A minibinder against a Paenibacillus glycoside hydrolase family 95-like protein

The starting design was a 75-residue minibinder of three helices and two short strands, set against a glycoside hydrolase family 95-like protein from an unclassified Paenibacillus.

Target sequence, possibly one domain: MLLQSHERDIHLLPALPGEWNEGSVKGLRARGGYTVNVSWANGLLEEATVTADFDGRSSVRYRGQTLDIDFTAGTSVTIGTAEEGLLRIRRGDAGTA

Starting binder: SESEDELFEEMLEEADEYAEDDYELKMPVKGKSQLPIARRWFRTVLREVRESESEEEIDVGFLLAAKIYKKIMNN

The predicted pose of the binder on its target:
């Protein structure tokens, strides 16, 4: 699976086939009114953008990591990886800023 | 099988809410068709749906996988 959304969690690339070592998908919807775009390269998450229709709190998961995010209606949060593959917010107007 | 085809069609019908009409998928081509890869991948998805306890609601990721598989089949 390229996206999973259970109990308002947004799980990125939970079951990416090894043959799909690079690619992207845009315009996927997740529960809670989110639009999710995801890109990957070398079998790893490159970037994800989550746009919220409503104010709300949701978790974004990738592999063994979780970011808890307070979304503001109409805004986007961009998530990528830092050194050693740690998830981090790269750009966004999430409620932490 | 017939029960797998029925599940797939049900998932496609429900999946309409979970992708925008113009959603985009870009996949690498490594000198081979994507369809055999997608079939193996989606068979795993169907197995997981069947093996989970029946809840009222199938996870969004499984529904999206059905839509993605359909798109690859039609290419």
């Amino acid at each position: 699976m390229l996206l999973q959304s259970h109990e308002r969690d947004i799980h990125l690339l939970p079951a990416l086939p090894g043959e799909w070592n690079e690619g992207s998908v845009k315009g996927l919807r997740a529960r809670g009114g989110y639009t999710v775009n995801v890109s990957w390269a070398n079998g790893l998450l490159e970037e994800a953008t989550v746009t919220a229709d409503f104010d709300g709190r949701s978790s974004v998961r990738y592999r063994g990591q979780t970011l808890d995010i307070d979304f503001t209606a109409g805004t986007s949060v961009t998530i990528g990886t830092a050194e050693e593959g740690l998830l981090r917010i790269r750009r966004g107007d999430a409620g932490t800023a | 099988s017939e029960s797998e085809d029925e599940l797939f069609e049900e998932m496609l019908e429900e999946a309409d809410e979970y992708a925008e009409d113009d959603y985009e998928l870009k996949m690498p081509v490594k000198g081979k068709s994507q369809l055999p890869i997608a079939r193996r991948w989606f068979r795993t998805v169907l197995r997981e749906v069947r093996e989970s306890e029946s809840e009222e609601e199938i996870d969004v990721g499984f529904l999206l996988a059905a839509k993605i598989y359909k798109k690859i089949m039609n290419n």

The binder's first strand paired with the target's strand at Ser24 and Lys26. Its second and third helices gathered around the target's Trp20, while its first helix and second strand met the target's Arg31. Every structure and binding outcome here was computed, and none was measured. Each variant was built on the running best and compared with it; replaced residues always belong to the binder.

The first variant had glutamate in place of Tyr18, alanine in place of Ile37 and isoleucine in place of Val60. On the target, Tyr18 had hydrogen-bonded to Arg29 and Arg31, Ile37 had touched Glu19 and Trp20, and Val60 had touched Ser5 and Arg31. With these changes, the target was predicted to be held more tightly, and the variant became the running best. The pose shifted: Glu18 made only faint contact, Ala37 stayed on target Trp20, and Ile60 settled against target Ile10, His11, Leu12 and Val36, bonding backbone to backbone with His11. That largely hydrophobic seat may explain the gain, though no change was isolated.

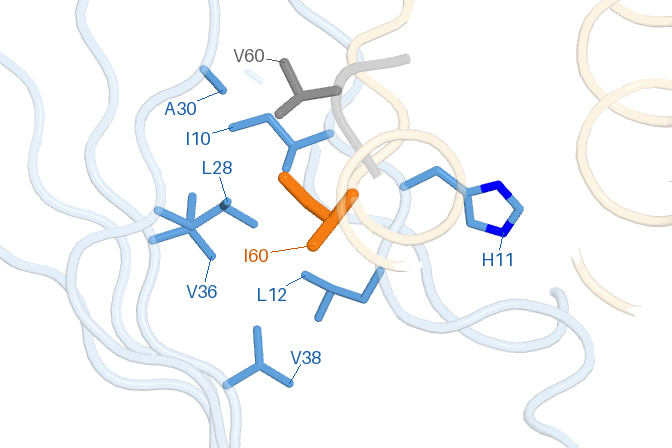
Isoleucine in place of Val60 near target Ile10, His11, Leu12 and Val36, with the old binder laid onto the new pose (old side chain gray, new orange, target blue). These views use one predicted model apiece and draw its polar contacts as dashes; the text counts only contacts that most of the models share.

Next came histidine in place of Glu56, proline in place of Leu64 and arginine in place of Lys67. Glu56 had shared a backbone hydrogen bond with target Asp9, Leu64 had touched target Val25 and Trp40, and Lys67 target Leu28. The prediction left the binder binding far less tightly. No reliable pose emerged; proline, lacking an amide hydrogen, may have disrupted the third helix.

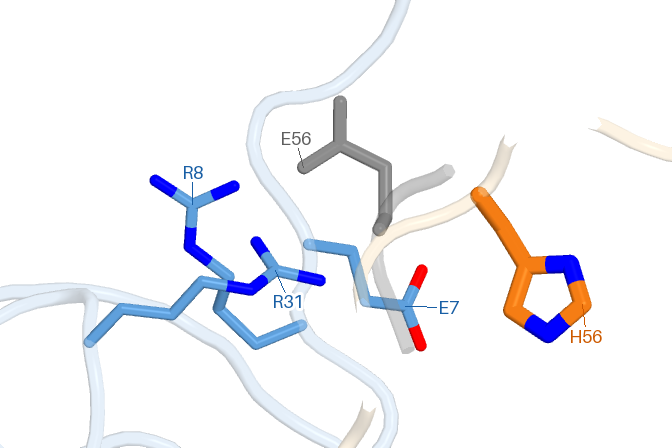
Histidine in place of Glu56, laid onto the earlier pose, with target Glu7, Arg8 and Arg31.

Tryptophan in place of Met27 came with isoleucine in place of Leu63. Met27 had rested against target Trp20 and Trp40, and Leu63 against target Leu28 and Ala30. What followed was a predicted impairment of binding. The binder could not be placed with confidence, perhaps because these hydrophobic sites tolerated little reshaping.

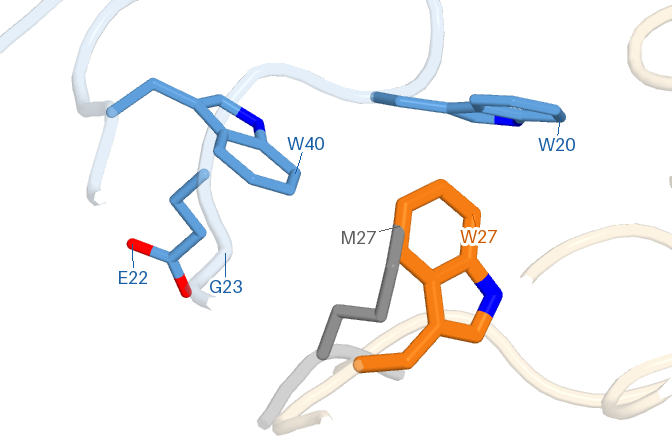
Tryptophan in place of Met27, with target Trp20 and Trp40.

Phenylalanine in place of Leu63 was tried alone, at the same contact with target Leu28 and Ala30. The computed verdict was destabilizing for binding. Phe63 found no lasting partner, suggesting that leucine's shape mattered beyond its hydrophobicity.

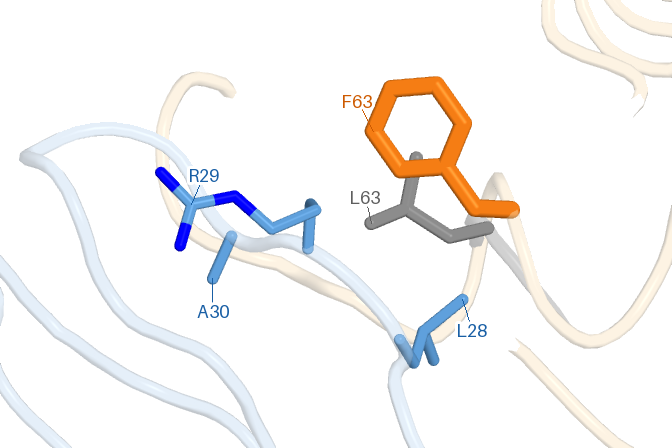
Phenylalanine in place of Leu63, with target Leu28, Arg29 and Ala30.

Another variant combined glutamate in place of Asp21, proline in place of Glu24 and arginine in place of Lys67. Asp21 had bonded to the backbone of target Arg29, Glu24 had paired with target Lys26, and Lys67 had touched target Leu28. This variant was expected to bind worse. Its placement was uncertain; proline cannot donate a backbone hydrogen bond and may have spoiled the strand pairing.

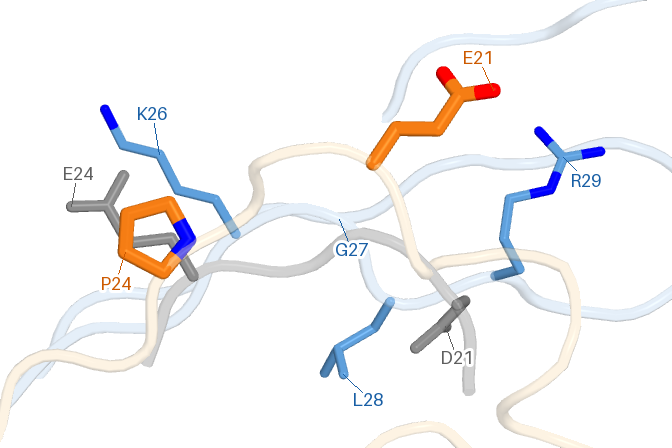
Proline in place of Glu24 and glutamate in place of Asp21, with target Lys26 through Arg29.

Glutamate in place of Leu7, serine in place of Lys26 and glycine in place of Glu56 followed. Leu7 had no regular partner, while the other two bonded through their backbones to target Ser24 and Asp9, respectively. Predicted binding was about unchanged, and the running best stayed. Glu7 remained clear of the target, Ser26 kept its bond, and Gly56 only grazed target Arg8, Asp9 and Arg31. Apparently none of the old side chains was essential.

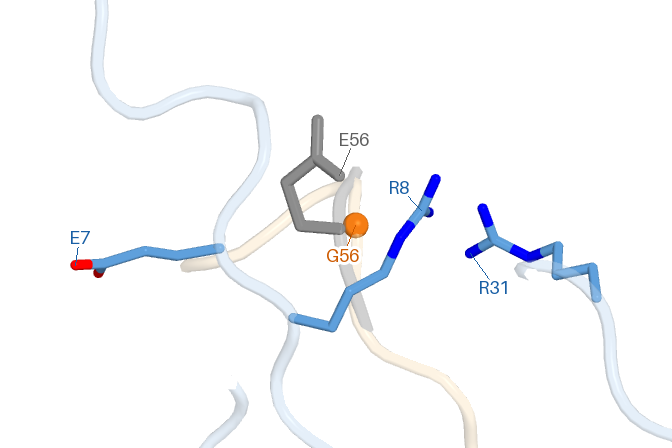
Glycine in place of Glu56, with target Glu7, Arg8 and Arg31.

Methionine in place of Val45 was paired with histidine in place of Gly61. Val45 had lain against target Pro14, and Gly61 had brushed target His11 and Pro14. With this pair, the modelled hold on the target was far weaker. There was no dependable pose, possibly because larger side chains crowded that loop.

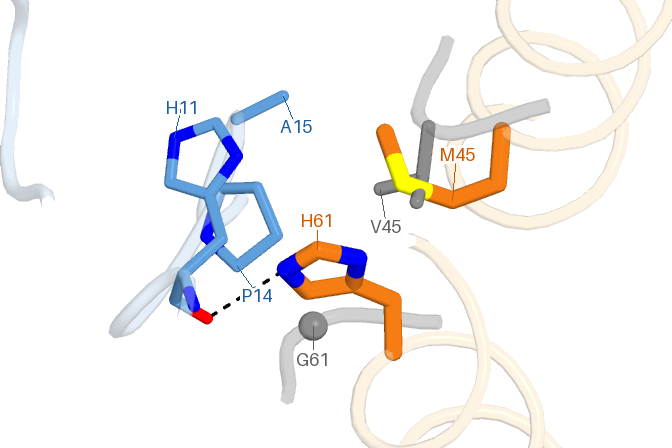
Histidine in place of Gly61 and methionine in place of Val45, with target His11, Pro14 and Ala15.

Then came arginine in place of Lys26 and serine in place of Asp59. The lysine had paired with target Ser24, and the aspartate had skimmed target His11 and Pro14. The prediction left the binder binding more tightly, making this the running best. Both new residues kept those contacts, while target Leu28 exchanged binder Lys67 for Tyr23 and Leu64. Removing a charge from the interface edge may have helped, but the contacts gave no clear explanation.

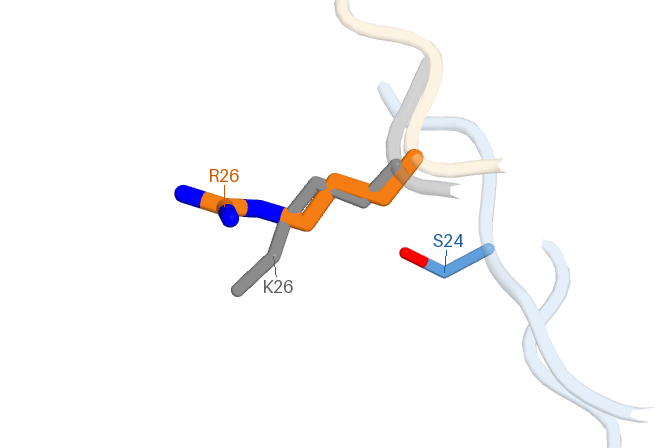
Arginine in place of Lys26, with target Ser24.

The binder next received alanine in place of Asp22, lysine in place of Glu48 and alanine in place of Ser59. Asp22 had lightly touched target Gly27, and the other two target His11 and Pro14. A large impairment of binding was predicted. No trustworthy pose resulted, and such faint original contacts did not explain why.

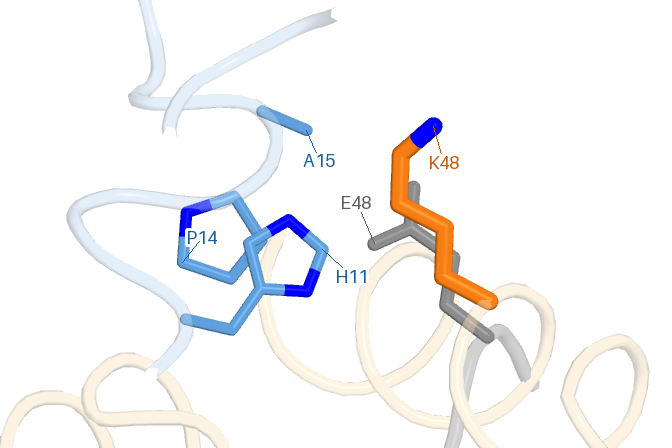
Lysine in place of Glu48, with target His11, Pro14 and Ala15.

Tyrosine in place of Arg40 accompanied phenylalanine in place of Ile58. Arg40 had no consistent contact, whereas Ile58 had backbone bonds to target Asp9 and His11 and lay against target Ile10, Arg31 and Tyr34. The computed verdict was strongly destabilizing for binding. Tyr40 also found no partner, and Phe58 retained only Arg31. Binder Glu56 lost its bond to target Asp9 too, so the ring probably pried the paired strands apart.

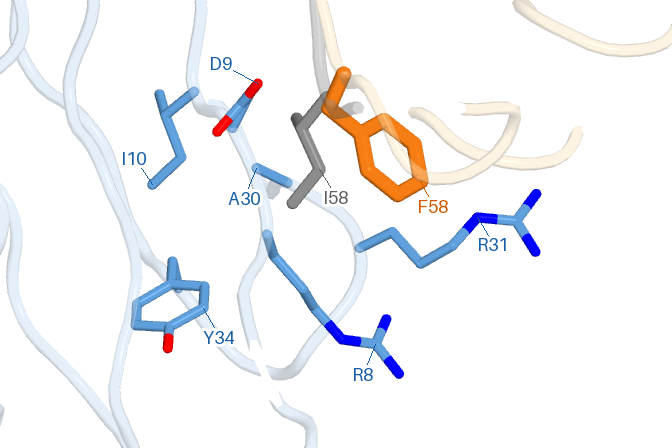
Phenylalanine in place of Ile58, with target Asp9, Ile10, Arg31 and Tyr34.

A further variant had methionine in place of Glu24, proline in place of Ala37 and alanine in place of Glu57. On the target, Glu24 had paired with Lys26, Ala37 had touched Glu19 and Trp20, and Glu57 had bonded to His11 and Arg31 while near the like-charged Asp9. It was expected to bind worse. Met24 kept the pairing, but Pro37 lost target Trp20 and Ala57 kept only its backbone bond to target Arg31. Either loss, or proline straining the helix, could have been responsible.

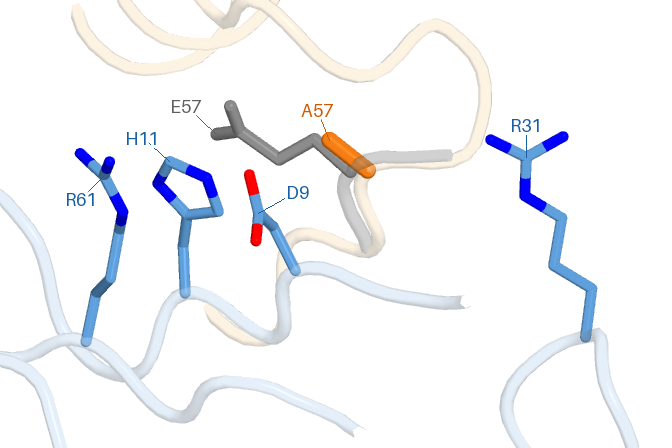
Alanine in place of Glu57, with target Asp9, His11, Arg31 and Arg61.

Alanine in place of Glu20, phenylalanine in place of Gln34 and isoleucine in place of Glu56 came together. Glu20 had grazed target Arg29, Gln34 had touched target Trp20, and Glu56 had met target Arg8 and Asp9. Predicted binding was much weakened relative to the running best. The pose was too uncertain to trace the cause.

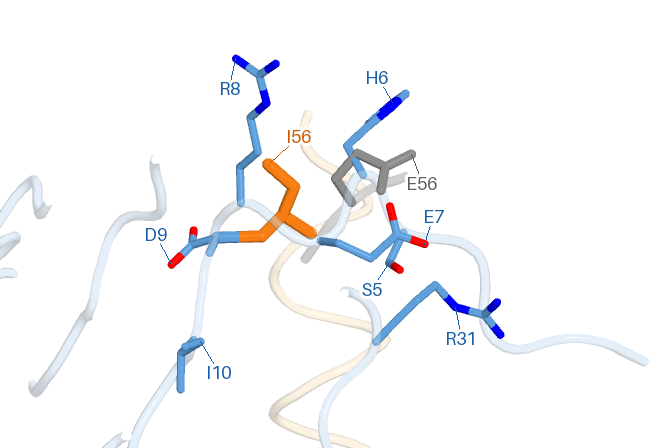
Isoleucine in place of Glu56, with target Arg8, Asp9 and Arg31.

Glycine in place of Glu20 was a single change at that faint contact with target Arg29. With it, the target was predicted to be held far more tightly, and this became the running best. Gly20 had no steady contact itself, but neighboring Ala19 gained a backbone bond to target Arg29. Glycine's flexibility plausibly let the end of the first helix turn into position.

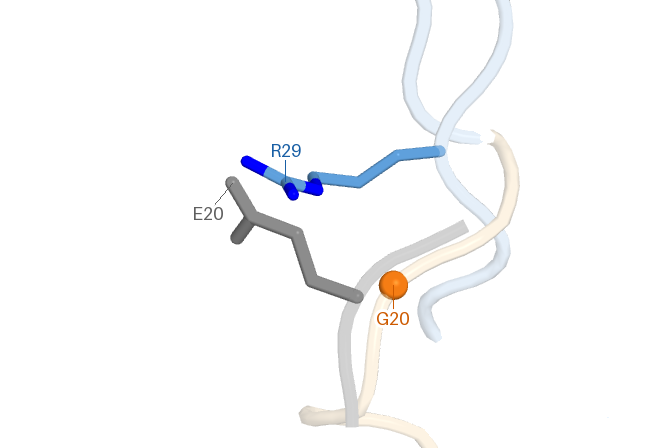
Glycine in place of Glu20, with target Arg29.

Methionine in place of Ala19 altered the residue bonded to target Arg29. The prediction left the binder binding far less tightly. Met19 leaned on target Leu28 and the backbone bond vanished, suggesting that the longer side chain prevented a close approach.

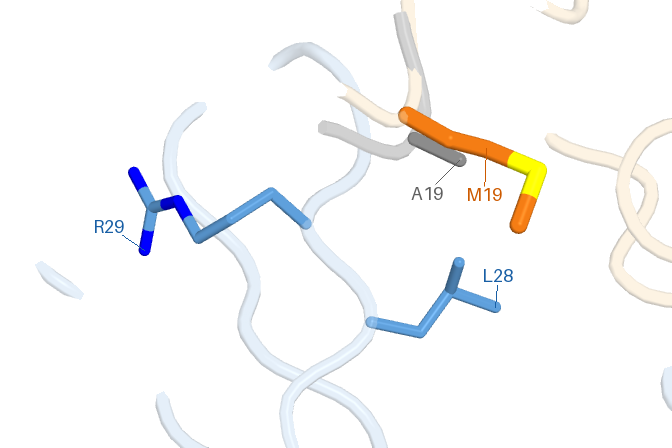
Methionine in place of Ala19, with target Leu28 and Arg29.

Methionine in place of Ala19 returned with phenylalanine in place of Trp41 and valine in place of Glu57. On the target, Ala19 had bonded to Arg29; Trp41 had covered Pro14, Leu16, Pro17 and Trp20 and bonded to the Ala15 backbone; and Glu57 had formed a salt bridge with Arg61. What followed was a large predicted impairment. Met19 again lost its bond, Phe41 lost target Trp20 and the hydrogen bond, and Val57 lost the salt bridge. The methionine alone could have accounted for the result.

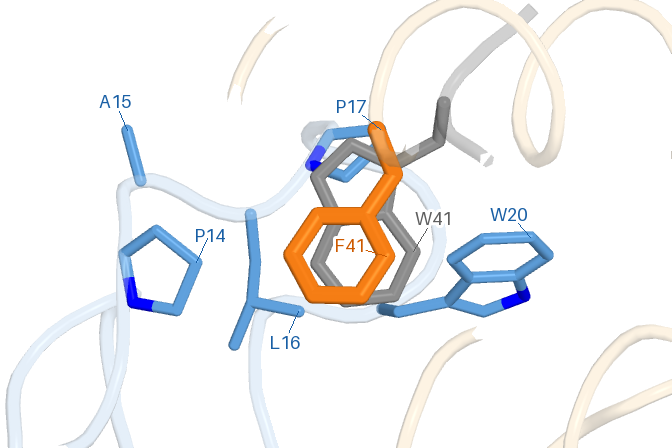
Phenylalanine in place of Trp41, with target Pro14 through Pro17 and Trp20.

Methionine in place of Glu24, aspartate in place of Glu57 and tryptophan in place of Ile68 were combined. The old residues' target partners had included Lys26, Arg61 and Trp20, respectively. The computed verdict was strongly destabilizing for binding. Met24 and Trp68 kept their partners, but the shorter Asp57 lost the salt bridge and pressed against target Asp9 and His11. Charge repulsion from Asp9 may have contributed, as may the bulk of Trp68.

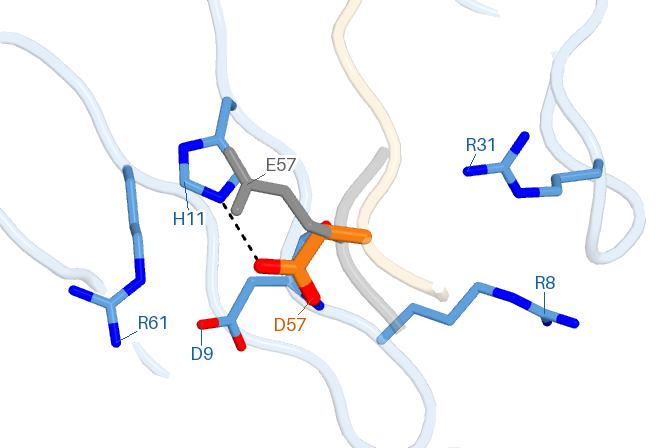
Aspartate in place of Glu57, with target Asp9, His11, Arg31 and Arg61.

Methionine in place of Ala19 was also tried with asparagine in place of Arg26. The old residues had backbone bonds to target Arg29 and Ser24, respectively. This variant was expected to bind far worse. Asn26 kept its bond, while the other contacts shifted as with Met19 alone, pointing to the methionine.

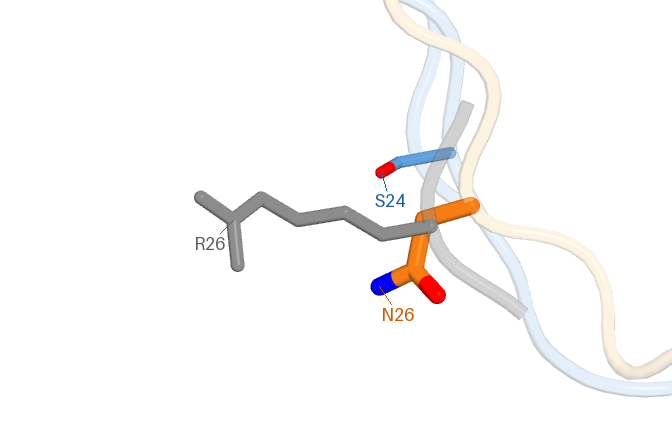
Asparagine in place of Arg26, with target Ser24.

Asparagine in place of Arg26 then came with valine in place of Glu57, at the contacts with target Ser24 and Arg61. Predicted binding was weakened relative to the running best. Asn26 stayed paired, while Val57 touched target His11 and kept its backbone bond to target Arg31. The missing salt bridge was a plausible cause, though it was not isolated.

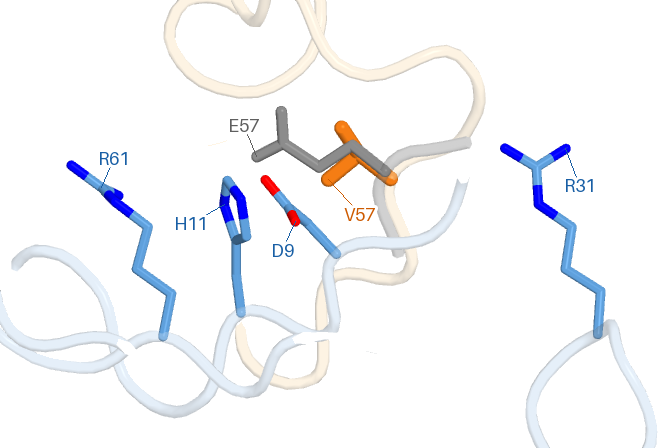
Valine in place of Glu57, with target Asp9, His11, Arg31 and Arg61.

Serine in place of Ile60 changed the residue seated against target Ile10, His11, Leu12 and Val36. With it, the modelled hold on the target was far weaker. Ser60 managed only a hydrogen bond to the backbone of target His11, so this site appeared to need hydrophobic bulk.

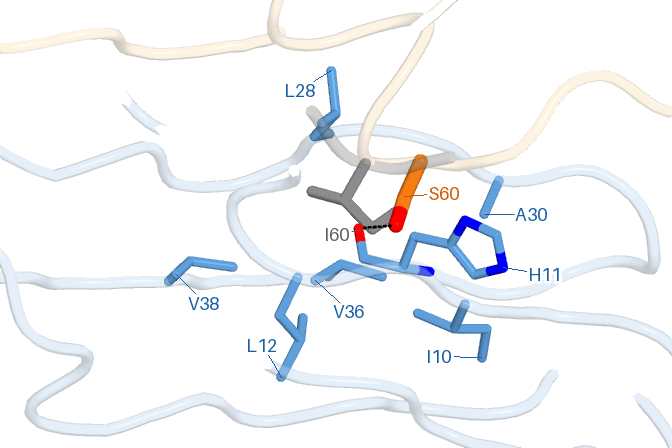
Serine in place of Ile60, with target Ile10, His11, Leu12 and Val36.

The best design overall was the variant that introduced Gly20, which also carried Glu18, Arg26, Ala37, Ser59 and Ile60. It had a confidently modelled interface and was predicted to bind far better than the start.

Final binder: SESEDELFEEMLEEADEEAGDDYELRMPVKGKSQLPAARRWFRTVLREVRESESEEEISIGFLLAAKIYKKIMNN

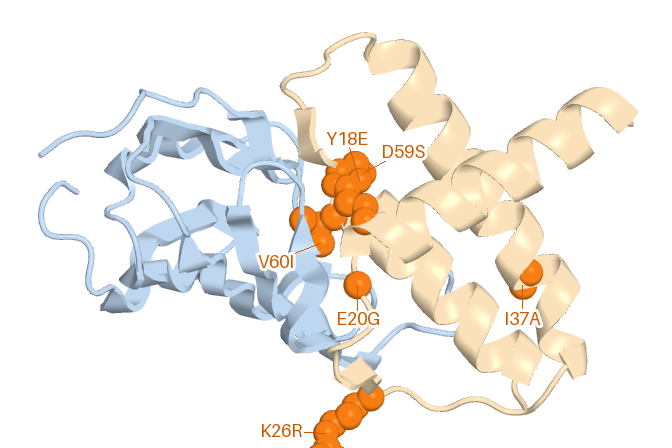
The whole final complex, target pale blue and binder pale orange, with side chains that differ from the start as orange spheres.

The predictions favored a binder that paired its backbone with two target stretches: binder positions 24 and 26 with target Lys26 and Ser24, and binder positions 56 to 61 with target Asp9 to Leu12. Position 26 kept its bond with every side chain tried. Hydrophobic fit mattered most clearly at binder Ile60 and Leu63, and probably Ile58. Binder Trp41 covered the loop from target Pro14 to Trp20, with Met27, Ala37, Ile68 and Ile72 also meeting that tryptophan. Beside target Arg29, the predictions favored a small residue at 19 and glycine at 20; less certainly, they favored glutamate at 57, within reach of target Arg61. They disfavored methionine at 19, serine at 60, phenylalanine at 63 and, on the evidence of combined changes only, phenylalanine at 58, larger residues at 45 and 61, and proline in the interface helices or first strand.